Mutations in a minibinder designed against a DUF2591 domain-containing protein

A phenylalanine in a loop between two strands was the most distinctive residue of the site on the target, a DUF2591 domain-containing protein from Pseudomonadota. Valines lay on one side of it, and a nearby strand carried an aspartate and an asparagine. The binder was a helical protein of 92 residues. All structures and outcomes described here were model predictions, and experiments might show different effects on binding.

Target sequence: MTDRELLERAARAAGIDAEFHPDEAYESEGMWLKGARSPDNSAYWNPLHDDGDALRLAVALRMNLVLVTFGASARCEDAPSKWADENLSATDDPYAATRRAIVRAAAAMCPTEGGEG

Starting binder sequence: SAVKKAKEAIKIIAEALKKKGVDLKAMAELLGQIGPSLALNGVIYEGQKYVKSKEVKKAVEILKEAMKEMSDEDLEEAAEAARELLKELGEQ

Co-folded model of the target and the binder:
Amino acid sequence: MTDRELLERAARAAGIDAEFHPDEAYESEGMWLKGARSPDNSAYWNPLHDDGDALRLAVALRMNLVLVTFGASARCEDAPSKWADENLSATDDPYAATRRAIVRAAAAMCPTEGGEG
Amino acid sequence: SAVKKAKEAIKIIAEALKKKGVDLKAMAELLGQIGPSLALNGVIYEGQKYVKSKEVKKAVEILKEAMKEMSDEDLEEAAEAARELLKELGEQ
Repeated sequence: MTDRELLERAARAAGIDAEFHPDEAYESEGMWLKGARSPDNSAYWNPLHDDGDALRLAVALRMNLVLVTFGASARCEDAPSKWADENLSATDDPYAATRRAIVRAAAAMCPTEGGEG
Repeated sequence: SAVKKAKEAIKIIAEALKKKGVDLKAMAELLGQIGPSLALNGVIYEGQKYVKSKEVKKAVEILKEAMKEMSDEDLEEAAEAARELLKELGEQ
């Protein structure tokens, strides 16, 4: 699953009305919030790269989050069997791993169209 | 199978951790509060942290390689086996 697909699914799960926008002017990629007045950073949503976006996503979906020395686990309260795990090695960025676990847990709330398992 | 190889490696690691006096019951409880892939990574982490034997190093590598071949369902099965074994060994 690509980062774009993760963000699109996570936004849908959280009820965020947005679409992916390659914003070359700001050298960022992420979700453009529909109804934003400007393509500046106030319209940008990317919980893979922004700590605040990730925390707000986790709160919105009432996530269980467990952070340990060797990684992060996240799940939505409403899907307790669907853990998203990010395993850490010594050189990995624990903040990026935590954000990614949160986004993957959110994306798992959005069922795949076509009923694939 | 990858799950069978993982279970064998986990047994080697868990028994070595017991000999080192690691609190296996507390470890089993922690691993029950996280997802299956992370639980198996915890076994690897603890094995590498507390045991320097060639046998455990080999078991760690076997477990790492087996995990690359495992589905989500396989990871759940192996992680459950790990938690049950750690709890069992910790009660001895």

In the starting model, binder Leu30 in helix 2 rested against target Val68, and Ile34 in the following loop met target Val66, Phe70 and Ser73. The backbone of binder Gly35 hydrogen-bonded to target Ser73 and Asp85. From helix 3, Ser37 and Leu38 made backbone hydrogen bonds to target Asp85, and Ser37 also bonded to Asn87. The Leu38 side chain lay among target Val68, Phe70, Gly71, Ala72, Ser73, Asp85 and Asn87. Further along, binder Asn41 bonded to the Phe70 backbone, and Tyr45 covered target Thr69 and Phe70. Each mutation was made in the binder and compared with the working design, the highest-ranked sequence at that point.

The L38F mutant ranked far worse than the starting design. Leucine at this helix 3 position had been surrounded by the target's Phe70 loop and neighboring strands, whereas phenylalanine yielded no reliable model of the complex. A rigid aromatic ring was probably too large for that space.

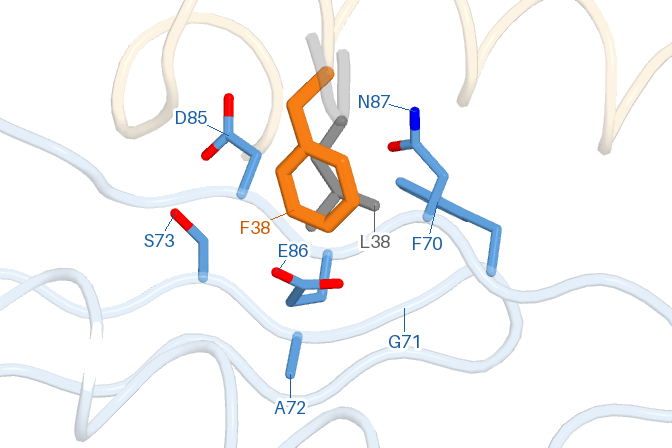
L38F is shown with target Phe70, Gly71, Ser73, Asp85 and Asn87, with the old side chain in gray, the new one in orange and target residues in blue. Here and below, any dashes link polar atoms that lie close in one sampled model; the text follows the consensus of the predictions, so the two can differ.

L75K left the ranking essentially unchanged and was not retained. Neither leucine nor lysine at this position in helix 5 made lasting contact with the target, consistent with the indifference to an added charge.

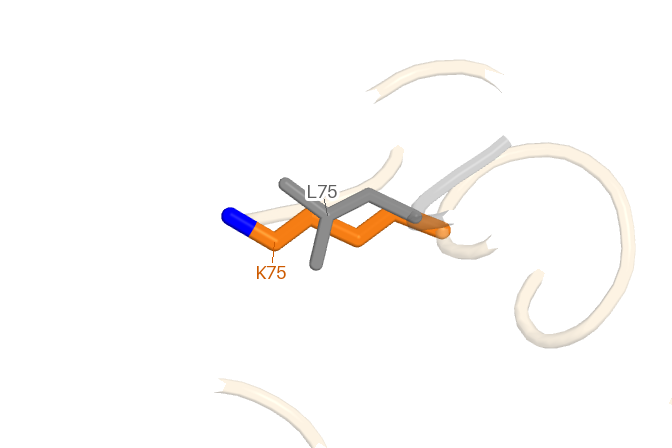
L75K is shown with no target residue near enough to be drawn.

L38I produced a large predicted loss. Isoleucine kept the backbone hydrogen bond to target Asp85 and stayed against Phe70, Gly71 and Ala72, but no longer reached Val68, Ser73 or Asn87. Binder Ile34 also lost contact with target Ser73, and Gly35 lost its bond to Asp85. Since isoleucine and leucine are isomers, side-chain shape appeared to matter here.

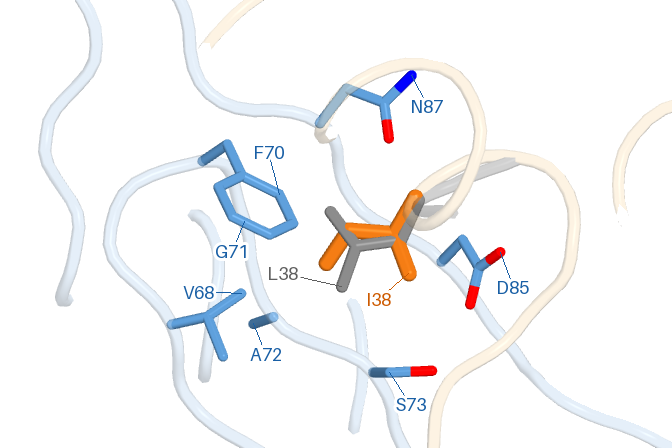
L38I is shown with target Val68, Phe70, Gly71, Ala72 and Asp85.

L38A also underperformed in silico by a wide margin. Alanine retained its hold on target Asp85 and added a backbone hydrogen bond to Asn87, while binder Leu31 came against Phe70. However, position 38 lost all contact with target Val68 and the stretch from Phe70 to Ser73, suggesting that a methyl group left the space underfilled.

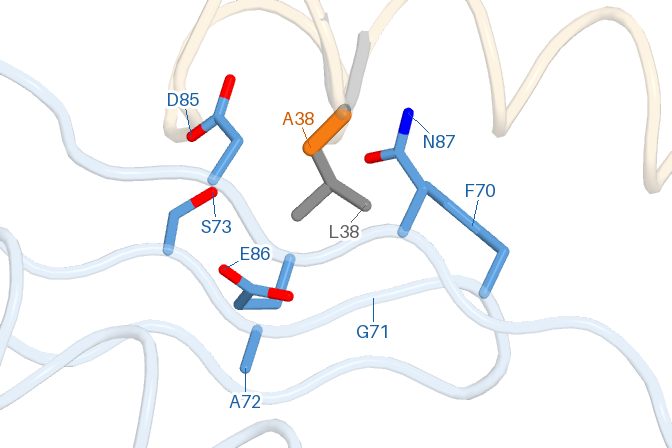
L38A is shown with target Phe70, Gly71, Asp85 and Asn87.

P36T ranked worse than the working design. Proline, near the start of helix 3, had only grazed target Trp83 and Asp85. Threonine, which has the backbone NH that proline lacks, formed a backbone hydrogen bond to Asp85, so the contacts did not account for the loss. Proline's rigidity may have helped to shape the beginning of the helix.

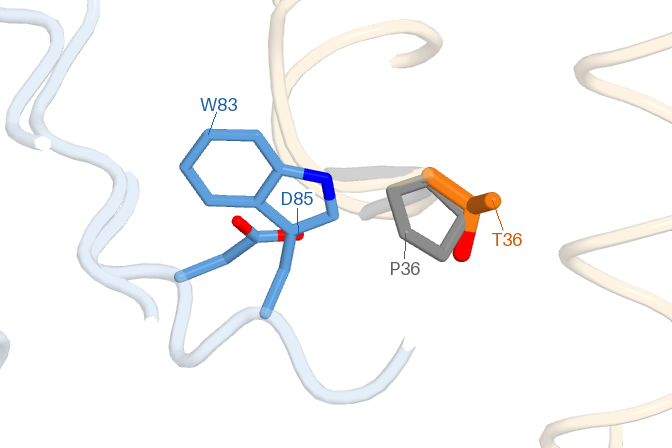
P36T is shown with target Trp83 and Asp85.

G35H was predicted to diminish binding sharply. Glycine in the loop before helix 3 had brought its backbone close enough to hydrogen-bond to target Ser73 and Asp85. With histidine, the binder could not be placed with any certainty, possibly because that close approach left no room for a ring.

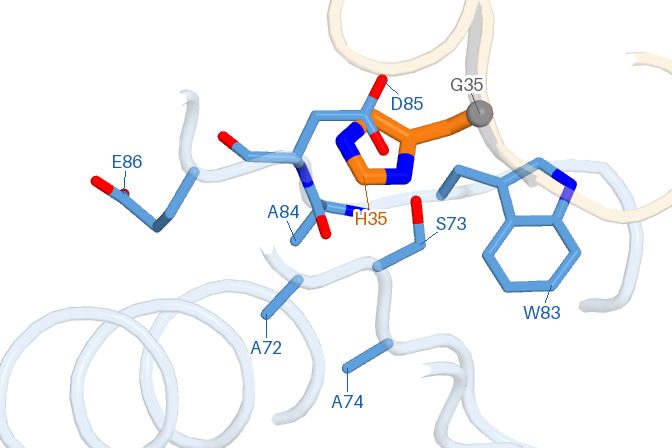
G35H, overlaid on the working design's pose, is shown with target Ser73, Trp83 and Asp85.

G35N likewise ranked far worse. No dependable complex replaced the one in which glycine had bonded to target Ser73 and Asp85. Asparagine is smaller than histidine and often tolerates backbone angles typical of glycine, so the two results suggested a lack of space for a side chain.

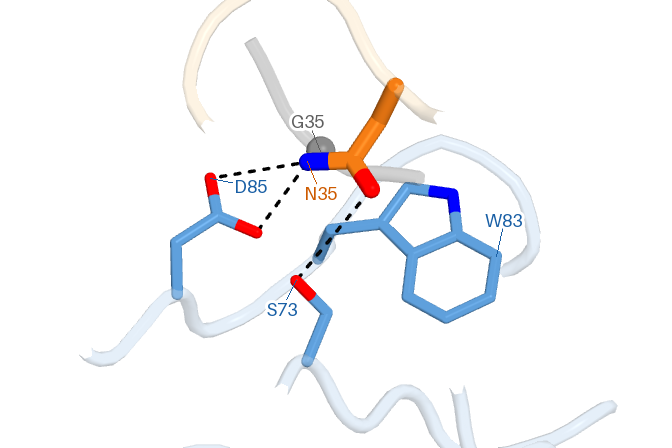
G35N is shown with target Ser73, Trp83 and Asp85.

L38V outperformed the starting sequence in silico and became the working design. Valine gave up leucine's contacts with target Val68, Ala72 and Ser73, but stayed against Phe70, Gly71 and Asp85 and made backbone hydrogen bonds to both Asp85 and Asn87. As with isoleucine, binder Ile34 lost Ser73 and Gly35 lost its bond to Asp85, so those changes did not separate the two outcomes. Nor was the new Asn87 bond sufficient, since alanine had formed it too. Valine was plausibly small enough to let the backbone approach Asn87, yet large enough to keep touching Phe70.

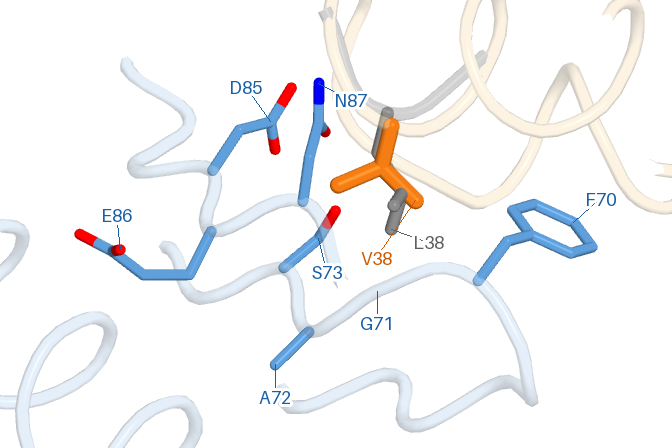
L38V is shown with target Phe70, Gly71, Asp85 and Asn87.

V38T gave a predicted loss relative to the new working design. Threonine kept all of valine's contacts and added a further hydrogen bond to target Asn87. The two residues have nearly the same shape, with a hydroxyl in place of a methyl, so the cost probably came from burying a polar group beside target Phe70 and Gly71.

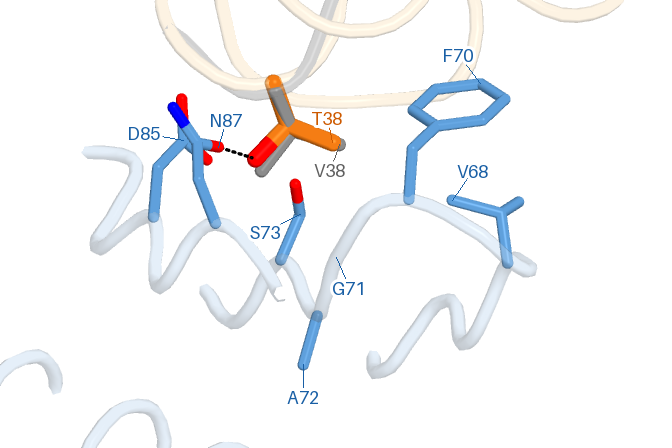
V38T is shown with target Phe70, Gly71, Asp85 and Asn87.

The V38K mutant underperformed severely in silico. Valine had fitted against target Phe70, Gly71 and Asp85, but lysine gave no trustworthy bound arrangement. Although the acidic Asp85 was close, the space appeared unsuited to a long, charged side chain.

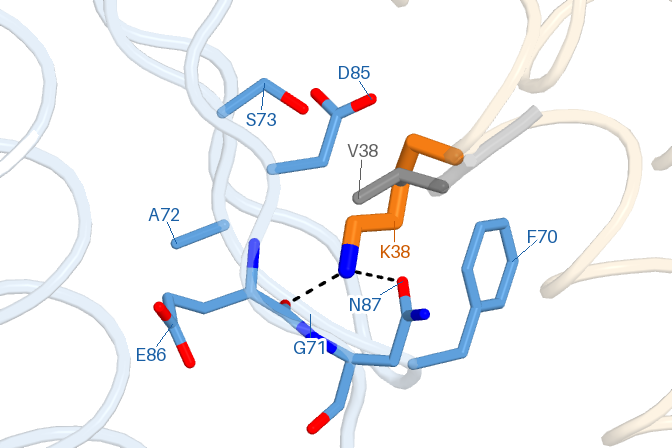
V38K is shown with target Phe70, Gly71, Asp85 and Asn87.

G42A ranked worse. Glycine in helix 3 had only brushed target Phe70, whereas alanine pressed against it, and binder Ile34 lost its own contact with that ring. Alanine usually stabilizes a helix relative to glycine, but here its methyl group may have taken up room that Phe70 needed.

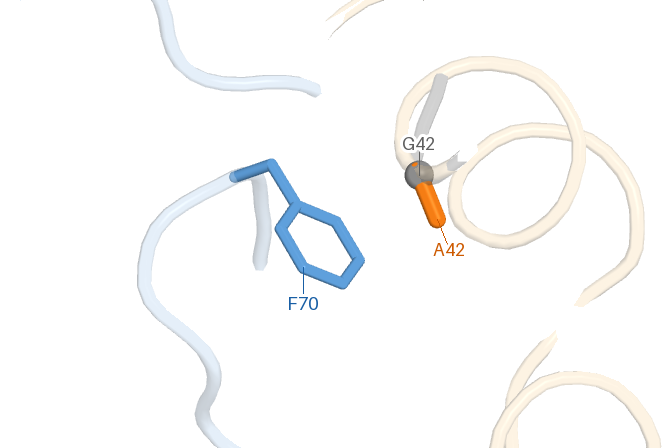
G42A is shown with target Phe70.

N41L led to a large predicted loss. In the working design, this helix 3 asparagine hydrogen-bonded to the backbone of target Phe70 and Leu88 and lay against Asn87. Leucine is similar in size but cannot form side-chain hydrogen bonds, which probably explained why no convincing complex was obtained.

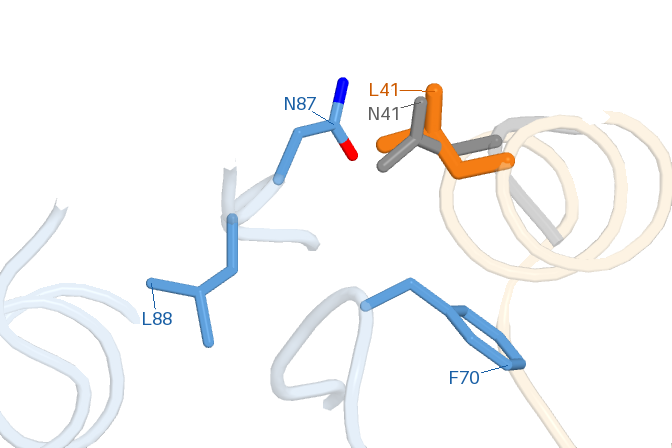
N41L is shown with target Phe70, Asn87 and Leu88.

I34W was predicted to diminish binding substantially. Isoleucine in the binder loop had touched target Val66 and Phe70, and tryptophan kept both while also reaching Val68. The wider contact did not explain the result, although the bulky, rigid indole may have fitted this hydrophobic patch poorly.

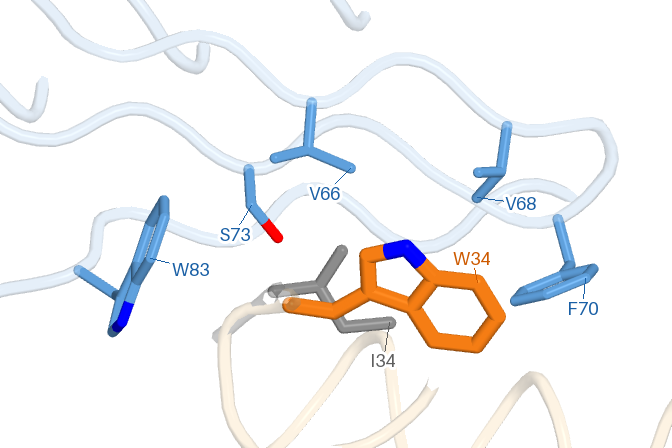
I34W is shown with target Val66, Val68 and Phe70.

N41D ranked far below the working design. Aspartate touched target Phe70 and hydrogen-bonded to Asn87 and Ser89, but lost asparagine's bonds to the Phe70 and Leu88 backbone. The backbone bond to target Asn87 also shifted from binder Val38 to Ser37. Together with the leucine result, this suggested a need for a neutral amide, which can donate hydrogen bonds as well as accept them.

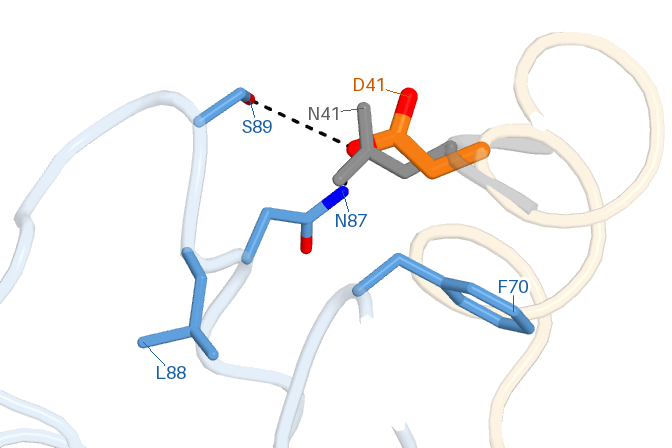
N41D is shown with target Phe70, Asn87, Leu88 and Ser89.

P36R underperformed markedly in silico. In the valine-containing working design, proline rested against target Trp83. Arginine lost that contact, instead bonding to the backbone of target Ser81 and, through its own backbone, to Asp85. As with threonine, added hydrogen bonding did not appear to compensate for removing the proline ring.

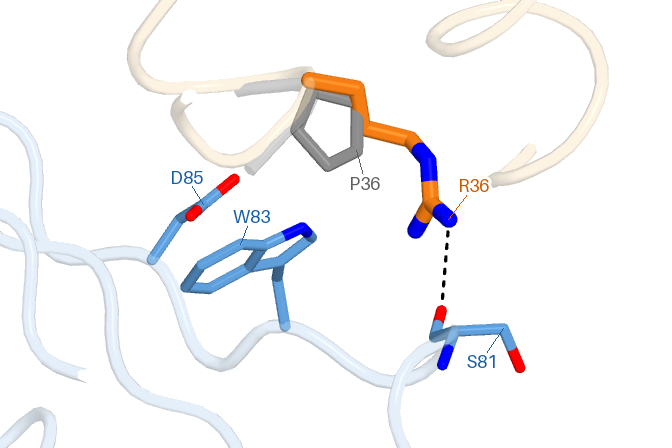
P36R is shown with target Ser81, Trp83 and Asp85.

S37Y caused a large predicted loss. Tyrosine at this helix 3 position preserved serine's contacts with target Asp85 but not its hydrogen bond to Asn87. Binder Val38 also lost its bond to Asn87, while Asn41 left Asn87 and exchanged its bond to the Phe70 backbone for simple contact. The large ring seemed to have disturbed the surrounding polar network.

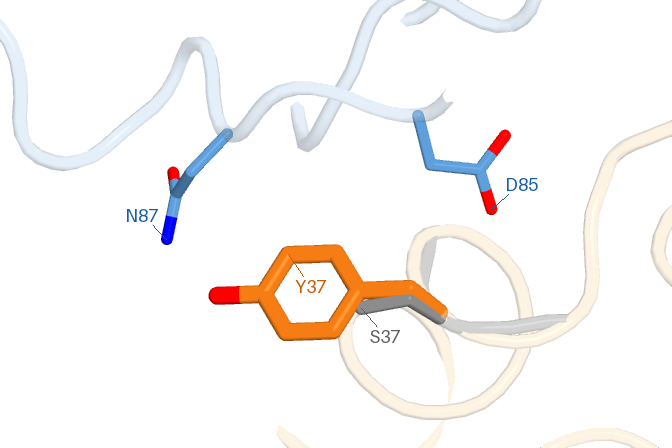
S37Y is shown with target Asp85 and Asn87.

S37R ranked worse than the working design, though by less than tyrosine had. Arginine kept the backbone bond to target Asp85 and lay against Asn87 without hydrogen-bonding to it, and binder Leu30 gained contact with Phe70. Both replacements thus removed serine's bond to Asn87, but the flexible arginine spared the neighboring bonds, which may have limited the loss.

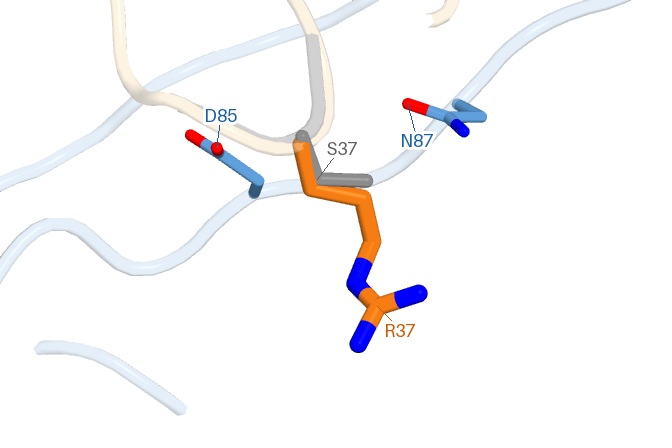
S37R is shown with target Asp85 and Asn87.

I34M was predicted to boost binding and was carried forward. Methionine kept isoleucine's contacts with target Val66 and Phe70 and extended to Val68. Tryptophan had reached the same residues and ranked far worse, so reach alone was not the explanation. A slender, flexible side chain probably conformed to the patch without crowding it.

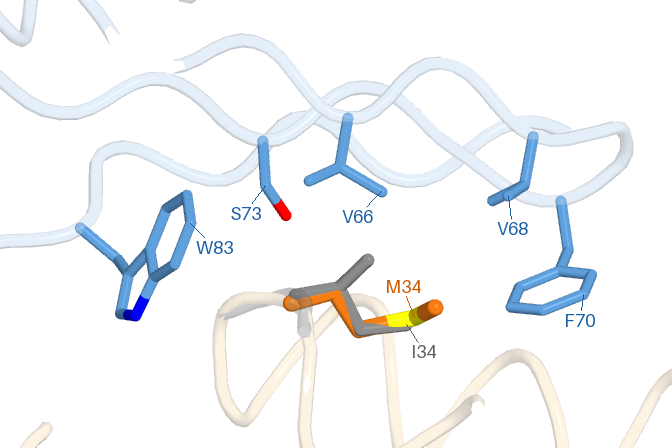
I34M is shown with target Val66, Val68 and Phe70.

The best design overall was therefore I34M/L38V, which ranked better than the starting sequence and had a confidently predicted interface.

Final binder sequence: SAVKKAKEAIKIIAEALKKKGVDLKAMAELLGQMGPSVALNGVIYEGQKYVKSKEVKKAVEILKEAMKEMSDEDLEEAAEAARELLKELGEQ

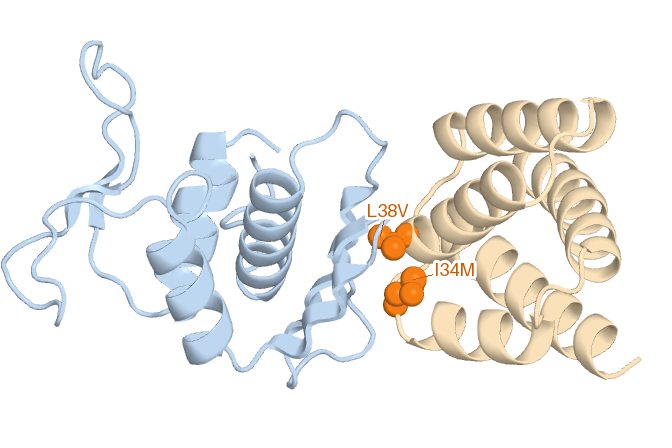
The whole final complex is shown with the target in pale blue, the binder in pale orange and the side chains of I34M/L38V as orange spheres.

Taken together, the predictions favored a binder that enclosed target Phe70 with hydrophobic side chains while hydrogen-bonding to the strand bearing Asp85 and Asn87. Binder Leu31, Met34, Val38 and Tyr45 formed that enclosure, although Leu31 and Tyr45 were never varied. Position 34 did best with a flexible nonpolar chain spanning target Val66, Val68 and Phe70. Position 38 preferred compact, nonpolar valine, followed by leucine among the nonpolar residues tried. The polar contacts favored Gly35 against target Ser73, a small hydroxyl at position 37 for Asn87, and a neutral amide at position 41 for the Phe70 and Leu88 backbone. Proline was preferred at position 36, beside target Trp83, and glycine at position 42, beside Phe70.

The models disfavored aromatic rings at binder positions 34, 37 and 38, arginine at 36 and 37, added side chains at 35 and 42, and loss of the amide at 41. At position 38, they also disfavored polar or charged groups, the small size of alanine and the shape of isoleucine. Extra contacts or hydrogen bonds often accompanied a lower rank, so the predictions appeared to reward close fit more than additional interactions.